Substitutions in a minibinder against valyl-tRNA synthetase

The target is valyl-tRNA synthetase from Alphaproteobacteria.

Target sequence: MEINTVNPRDFQVIQGYGDGGFRISGQRHEGPVLVLPSRTLAWPVFDLAAATAESFSALADERPPIEVLLLGTGARMRTIAPSLRRALRDLYGVTVEVMDSGAACRTYNVLVAELRPVAAALLATGP

Starting binder sequence: MKTDKEIRKEVRKTLSKNMGSYLKEIRKGDPNTTPESGIEDTFRNVRRILYKMDMKALKKELSQ

The predicted pose of the binder on its target:
Amino acid sequence: MEINTVNPRDFQVIQGYGDGGFRISGQRHEGPVLVLPSRTLAWPVFDLAAATAESFSALADERPPIEVLLLGTGARMRTIAPSLRRALRDLYGVTVEVMDSGAACRTYNVLVAELRPVAAALLATGP
Amino acid sequence: MKTDKEIRKEVRKTLSKNMGSYLKEIRKGDPNTTPESGIEDTFRNVRRILYKMDMKALKKELSQ
């Protein structure tokens, strides 16, 4: 008898941060990361000022579409240009929530556990 | 169709229900923040974001 049951989707869970990287779903990642519910990618943004809308292009492929992007700005809260915030909304449909990376890790874990379509773009906090 | 009051109640219930597991994740993943400040910060962010997402969905539904 075939049961129409879909295996539970394993979402990425952030398990720690520090020493220039993150532990995510049992795996160590060095440097900045883009965390999607389905996968974690190296994110080649080491300086927030260098980020452009293209830096977040992996958002376009995630299903269901991401609605909120948590932007972890490293050890301290920093701001982003209003033009970048608008571009991310226009290109990917995301509302950007800016916070330090530790806050982003904690907030991401809670929201993804609530099955919310969130992603986290995280700068490392350093040693 | 949910109301604003129901959305706020559900957010509070979710946070209260999961408090213990969230405390463990906060302590494990944030060695430089006290549990109290990390907890308060996290709940404030989650409450704000959940409310925004649910209100946006409600407004979209009503405009269709």

Every structure and change in binding described here is computed rather than measured.

The first mutant puts D30G and L50P into the starting binder, the initial parent sequence. Loop residue D30 hydrogen-bonds to target Y17 and forms a salt bridge with target R106, while L50 in helix 2 rests against target L111 and R116. Is this mutant predicted to outperform the parent sequence?

Result: No, it falls far short, and no reliable bound structure emerges. Proline probably disrupts the helix, and glycine gives up the loop's side-chain contacts, but the two effects cannot be separated here.

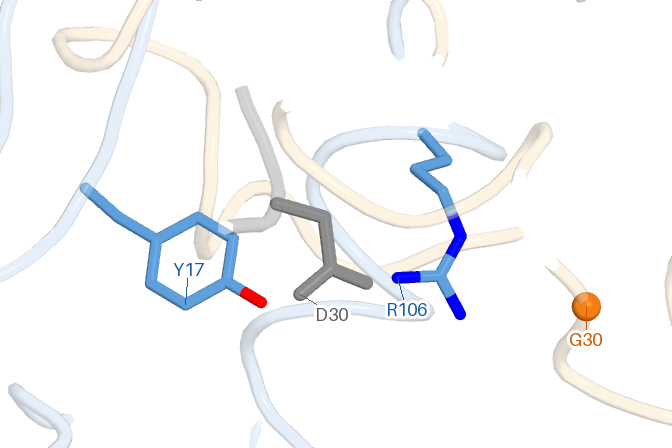
D30G overlaid on the parent's pose near target Y17 and R106, with the old side chain gray, the new residue orange and target residues blue. Only one of the repeated predictions is pictured each time, with dashes for its possible hydrogen bonds; a bond that most other predictions lack is treated as absent in the text.

In binder helix 2, T42 hydrogen-bonds to target R106 and V46 touches target V110. Is the T42E/V46L mutant a stronger binder than the parent sequence?

Result: No, it is predicted to be weaker. E42 pairs with target R106 and L46 reaches target V110 and L111, but the binder shifts, losing the links from its Y22, D41 and N45 to target E114, R106 and M99, respectively. One or both larger side chains may fit poorly.

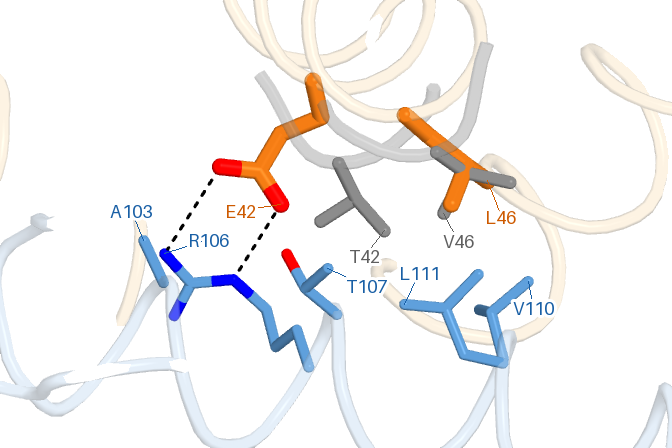
T42E and V46L beside target R106, T107, V110 and L111.

Further along helix 2, I49 sits against target V68, E97 and L111, and M53 against target E67, V68, R116 and P117. What do I49R and M53Y do to the strength of the complex?

Result: They greatly weaken it in the prediction, leaving no dependable pose. A charge on a largely nonpolar patch and a rigid ring in place of flexible methionine are both plausible causes.

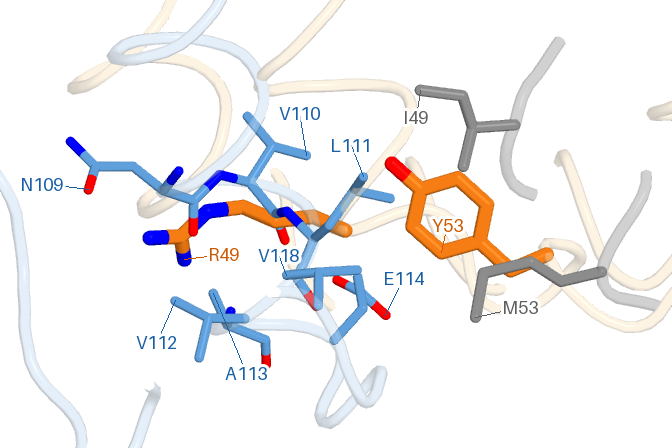
I49R and M53Y overlaid on the parent's pose, with target residues including V110, L111 and E114.

I49K alone changes the binder isoleucine that meets target V68, E97 and L111. Is it correct to say that this mutant outperforms the parent sequence?

Result: No, its predicted binding is far poorer, and its placement is uncertain. Although lysine could in principle pair with target E97, the site appears to need a hydrophobic side chain against the valine and leucine.

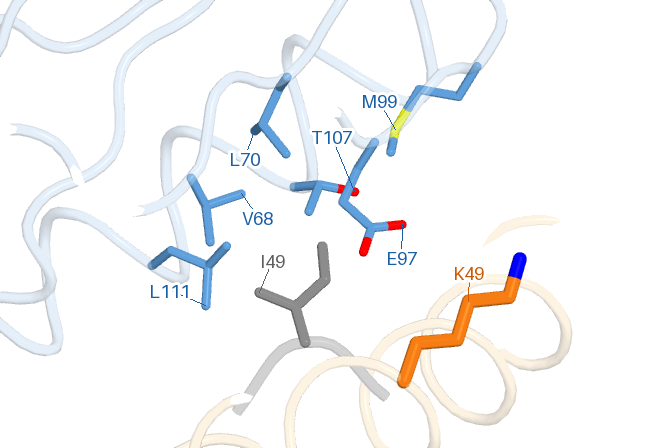
I49K overlaid on the parent's pose among target V68, L70, E97 and L111.

In binder helix 1, I26 lies against target R106. Does I26E make a stronger binder than the parent sequence?

Result: Yes, a far stronger one by prediction, and it becomes the parent sequence. The binder repositions, with E26 against target Y17. Binder K2 gains a salt bridge to target E114, although binder Y22 loses its hydrogen bond there and binder E10 brings a like charge close. Exchanging isoleucine for a long polar residue may favor a better overall placement.

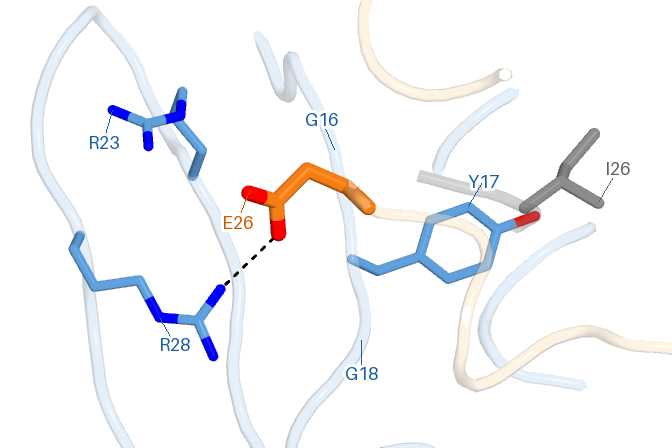
I26E near target G16, Y17 and G18, with the old binder overlaid on the new pose.

Helix 1 now holds E10 near target E114 and E26 against target Y17. What do E10D and E26R do to the strength of the complex?

Result: Nothing notable is predicted. D10 remains near the negative charge of target E114, R26 only grazes target Y17, and the binder's loop loses contacts with target Y17 and T125. Tolerance of this charge reversal suggests that the earlier gain owes more to replacing isoleucine than to adding a negative charge.

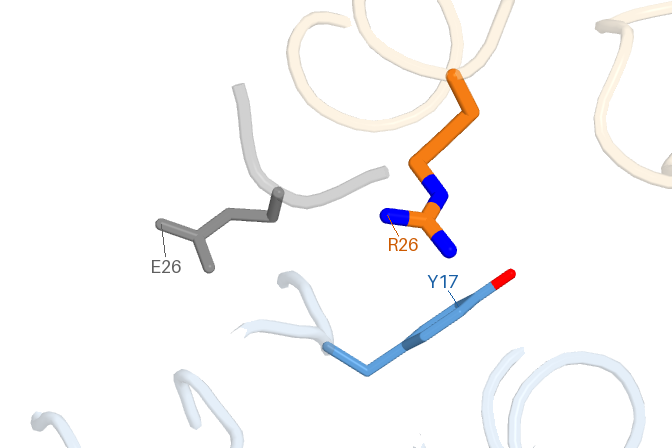
E26R beside target Y17, with the old binder overlaid on the new pose.

Also in helix 1, Y22 lies over target G16 and Y17, while R27 has no lasting contact with the target. Does the Y22H/R27K mutant outperform the parent sequence?

Result: No, predicted performance is on par. H22 covers the same target residues and K27 stays free, though the binder's loop again loses contacts. A smaller ring seems sufficient for this packing.

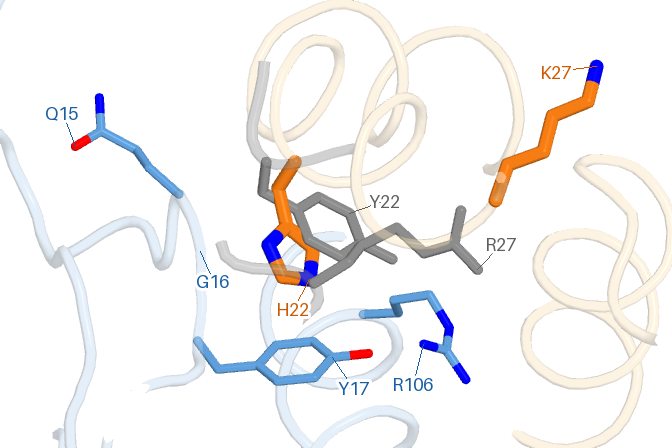
Y22H and R27K with target Q15, G16, Y17 and R106.

Binder loop residue D30 hydrogen-bonds to target Y17 and pairs with target R106, but also sits near the like-charged target D100. Is the D30G mutant a stronger binder than the parent sequence?

Result: No, the two are computed to be equivalent. G30 makes no stable contact, and the backbone of binder G29 loses its hydrogen bond to target T125. Relief of repulsion may offset these losses. This points to L50P as the problem in the first mutant, although that parent sat differently on the target.

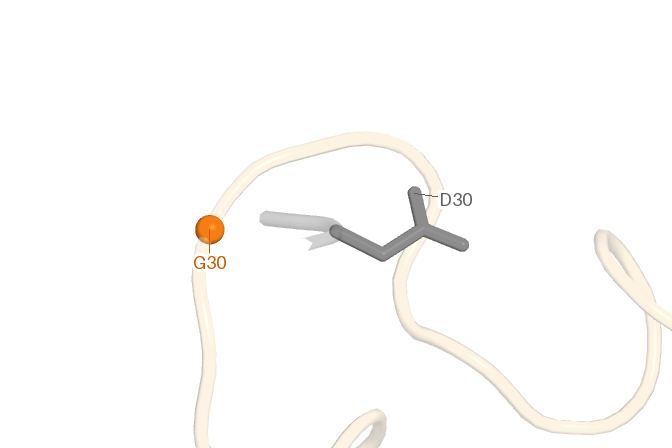
D30G, with the old binder overlaid on the new pose and no target residue near enough to draw.

R27Y places an aromatic ring at a helix 1 position where arginine has no regular partner on the target. What does it do to the strength of the complex?

Result: Modelled strength hardly changes. Y27 merely brushes target Y17, so the position is probably too peripheral to matter much.

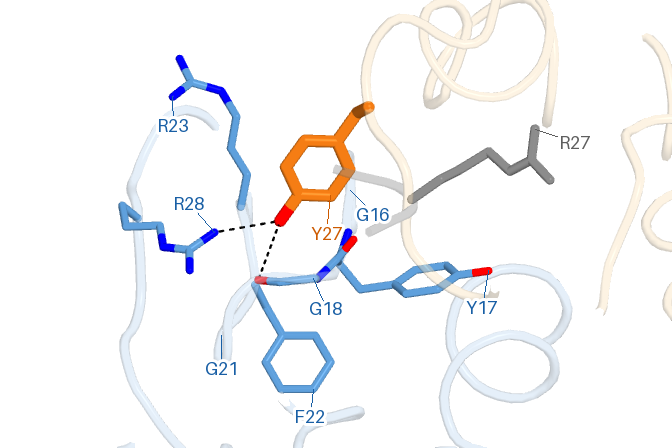
R27Y near target Y17, G18 and F22, with the old binder overlaid on the new pose.

The next mutant combines R27W, at that same free position, with D41E in helix 2, where aspartate pairs with target R106 close to target D100. Is it correct to say that it outperforms the parent sequence?

Result: No, it is expected to bind about as well. W27 skims target R106, and E41 keeps both the salt bridge and the like-charged neighbor. Some binder loop contacts disappear. Either acid appears able to serve at position 41.

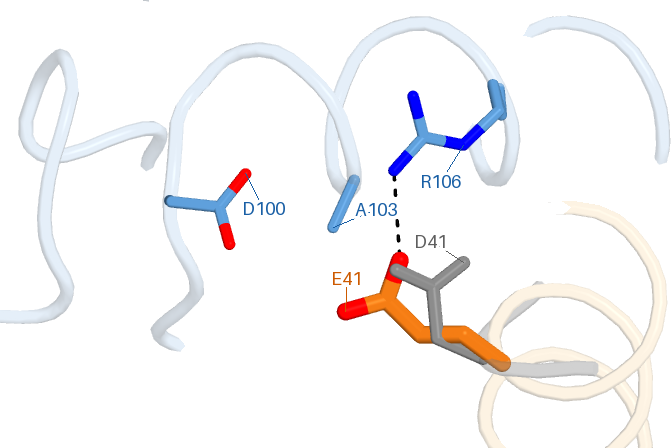
D41E beside target D100, A103 and R106.

Helix 2 forms salt bridges from R48 to target E97 and from D54 to target R116. Is the R48Y/D54E mutant a stronger binder than the parent sequence?

Result: No, predicted binding is equivalent. E54 preserves its bridge, Y48 hardly reaches target E97, and binder K2 no longer packs against target E114. The bridge from position 48 looks dispensable.

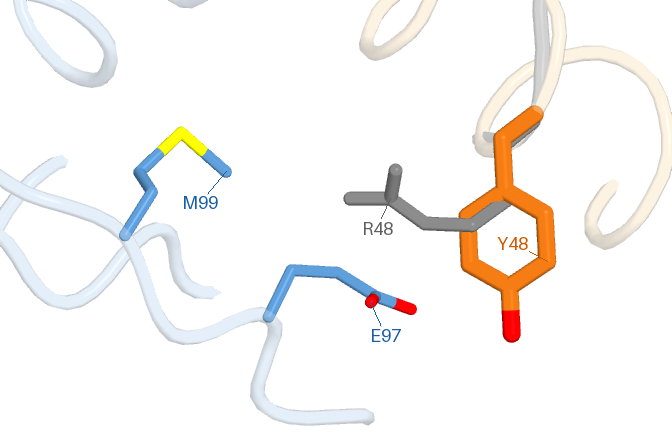
R48Y in the double mutant, beside target E97 and M99.

R48Y on its own replaces the binder arginine paired with target E97 and leaves binder D54 in place. What does it do to the strength of the complex?

Result: Nothing notable, by prediction. Y48 again makes only glancing contact with target E97. Binder K52, which pairs with the same glutamate, may make the arginine redundant.

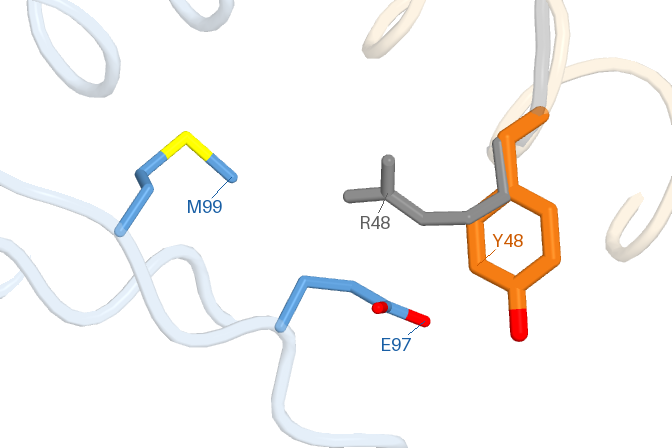
R48Y alone, beside target E97 and M99.

I49S and D54Y change the helix 2 residues that respectively cover target V68, E97 and L111 and pair with target R116. Does this mutant outperform the parent sequence?

Result: No, it is predicted to do far worse, with no trustworthy bound arrangement. Serine is probably too small and polar for the patch, in keeping with the other losses of I49, but a contribution from D54Y cannot be excluded.

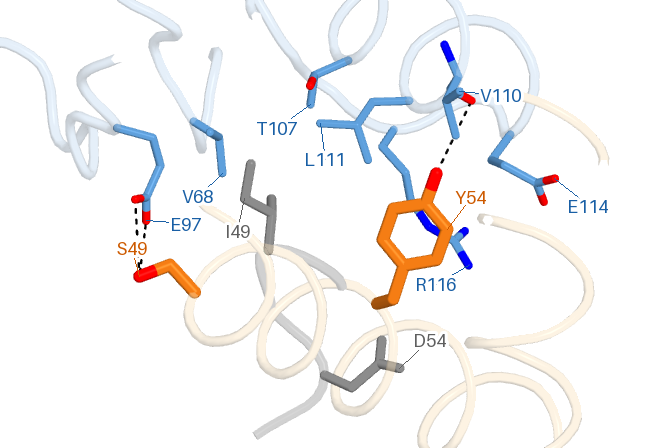
I49S and D54Y with target V68, E97, L111 and R116.

N18 in helix 1 touches target V13, while D54 in helix 2 holds its salt bridge to target R116. Is the N18F/D54F mutant a stronger binder than the parent sequence?

Result: Yes, it is predicted to be stronger, and both substitutions enter the parent sequence. F18 lies against target V13 and Q15, whereas F54 finds no steady partner. Binder E10 gains packing on target E114 as binder K2 loses it, and some loop contacts go. The broader contact of F18 is the likelier benefit, though it is not tested alone.

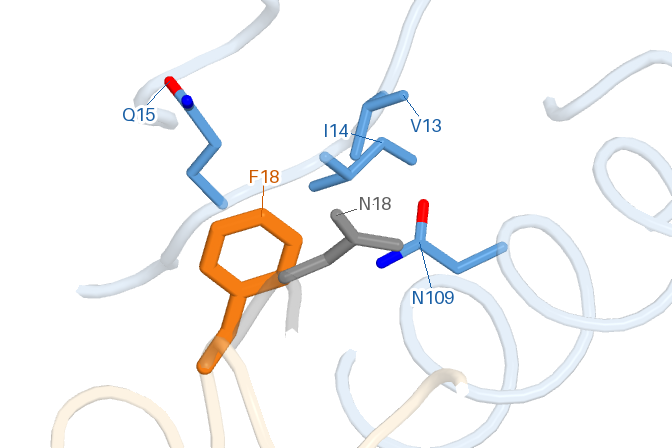
N18F beside target V13, I14, Q15 and N109.

Binder K2, in the N-terminal loop, forms a salt bridge with target E114, and E10 in helix 1 presses against that same glutamate despite their like charges. What do K2Y and E10I do to the strength of the complex?

Result: They weaken the modelled complex. Y2 hydrogen-bonds to target E114 and I10 rests against it. Losing the salt bridge, or setting a nonpolar group beside a charge, may cost more than removing the repulsion saves.

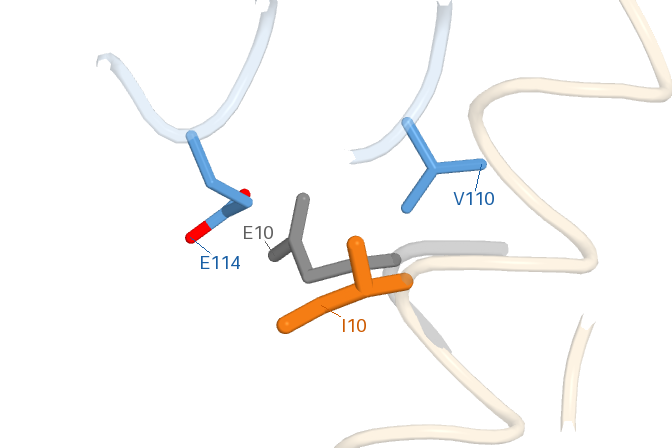
E10I beside target V110 and E114.

In helix 2, G38 scarcely meets target R106 and F54 has no stable contact. Is it correct to say that the G38L/F54D mutant outperforms the parent sequence?

Result: Yes, its predicted binding is better, and it becomes the parent sequence. L38 packs against target R106, and D54 restores the salt bridge to target R116. Leucine also favors a helix more than glycine does. Either substitution or both could account for the gain.

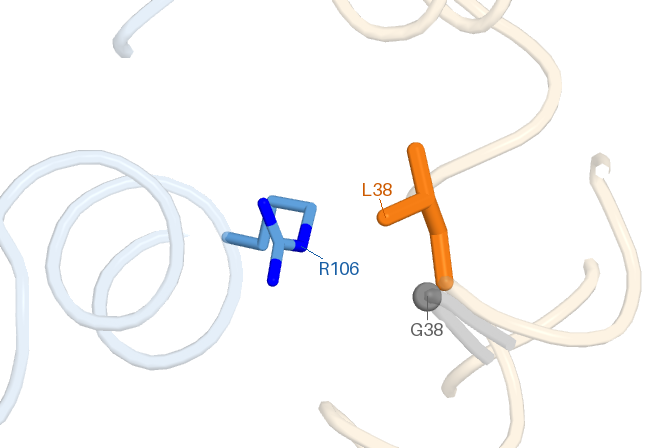
G38L beside target R106.

M53 in helix 2 nestles among target E67, V68, R116 and P117. Is the M53L mutant a stronger binder than the parent sequence?

Result: No, computed binding is equivalent. L53 misses target P117 but keeps the other contacts, suggesting that a similarly sized hydrophobic residue is enough.

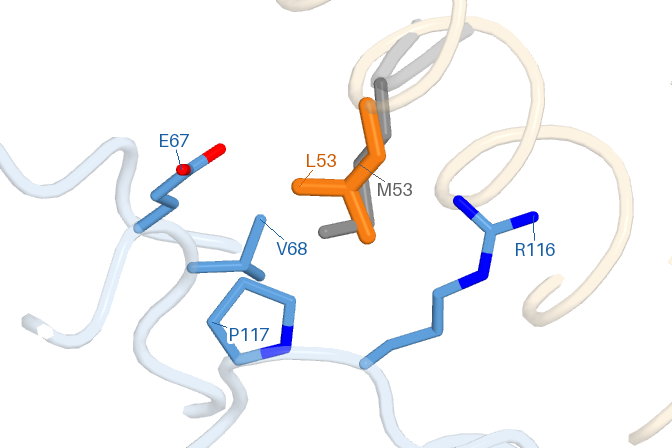
M53L among target E67, V68, R116 and P117.

S21 in helix 1 hydrogen-bonds to the backbone of target Q15. What does S21A do to the strength of the complex?

Result: The prediction shows no real change. A21 lacks the hydrogen bond and only lightly meets target Q15 and G16. The bond may be worth little in competition with water, or alanine's preference for helices may compensate.

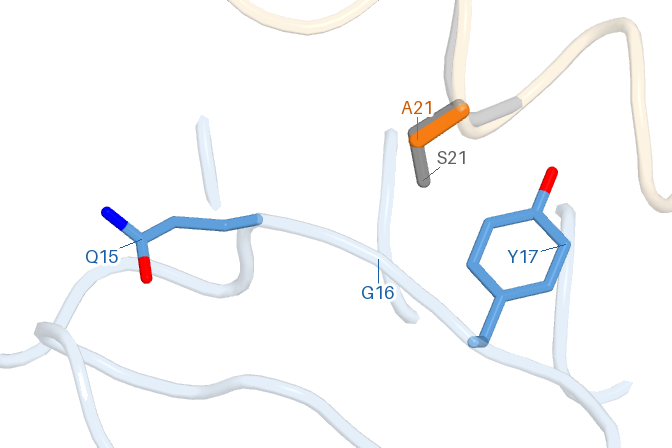
S21A near target Q15, G16 and Y17.

Binder Y22 now lies against target Y17 and R106 and hydrogen-bonds to target N109 and the backbone of target I14. Binder D41 pairs with target R106. Does the Y22F/D41E mutant outperform the parent sequence?

Result: No, expected performance is on par. F22 keeps the ring contacts without the hydrogen bonds, and E41 keeps the salt bridge while approaching target D100. As with histidine, the ring at position 22 seems to suffice without tyrosine's hydroxyl.

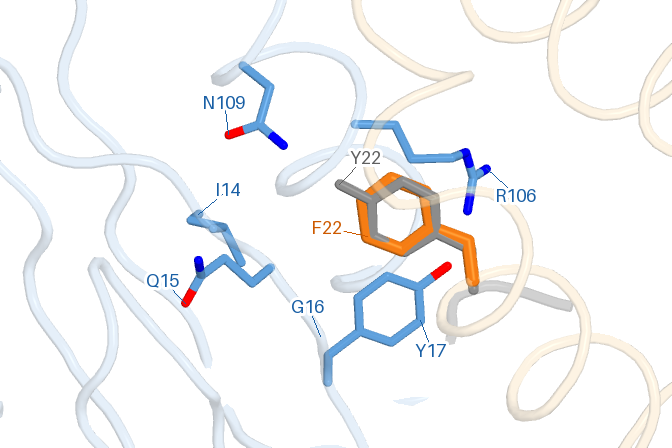
Y22F with target I14, Y17, R106 and N109.

The best design overall carries N18F, I26E and G38L, with aspartate back at position 54. Its interface is modelled with confidence, and it is predicted to bind far better than the starting binder.

Final sequence: MKTDKEIRKEVRKTLSKFMGSYLKEERKGDPNTTPESLIEDTFRNVRRILYKMDMKALKKELSQ

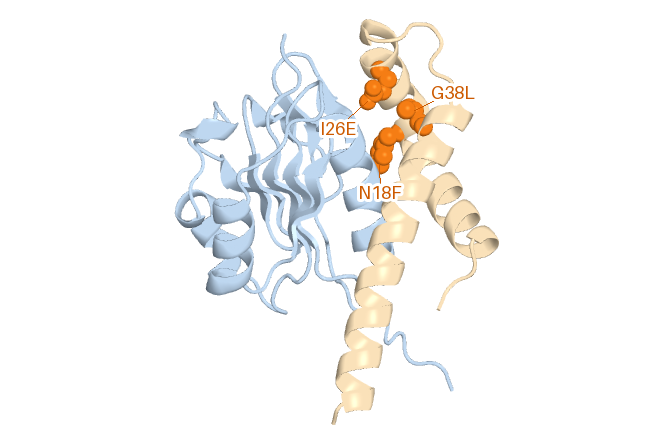
The whole final complex, with the target pale blue, the binder pale orange and the side chains that differ from the start as orange spheres.

The predictions favor a binder whose second helix lays hydrophobic side chains across target V68, V110 and L111. Binder I49 appears central, supported by V46, L50 and methionine or leucine at 53. Around target R106, they favor binder L38, T42 and either acid at 41, with an acid at 54 facing target R116. In helix 1, they favor phenylalanine at 18 against target V13 and Q15, a ring at 22, and a long polar residue rather than isoleucine at 26, the clearest single gain. Binder K2 seems worth keeping opposite target E114, while binder positions 21, 27, 30 and 48 tolerate the substitutions tried.

The predictions disfavor lysine at binder position 49, and probably other charged or small polar residues there. On the evidence of double mutants, they also argue against proline within helix 2, enlarging positions 42 and 46 together, and combining K2Y with E10I.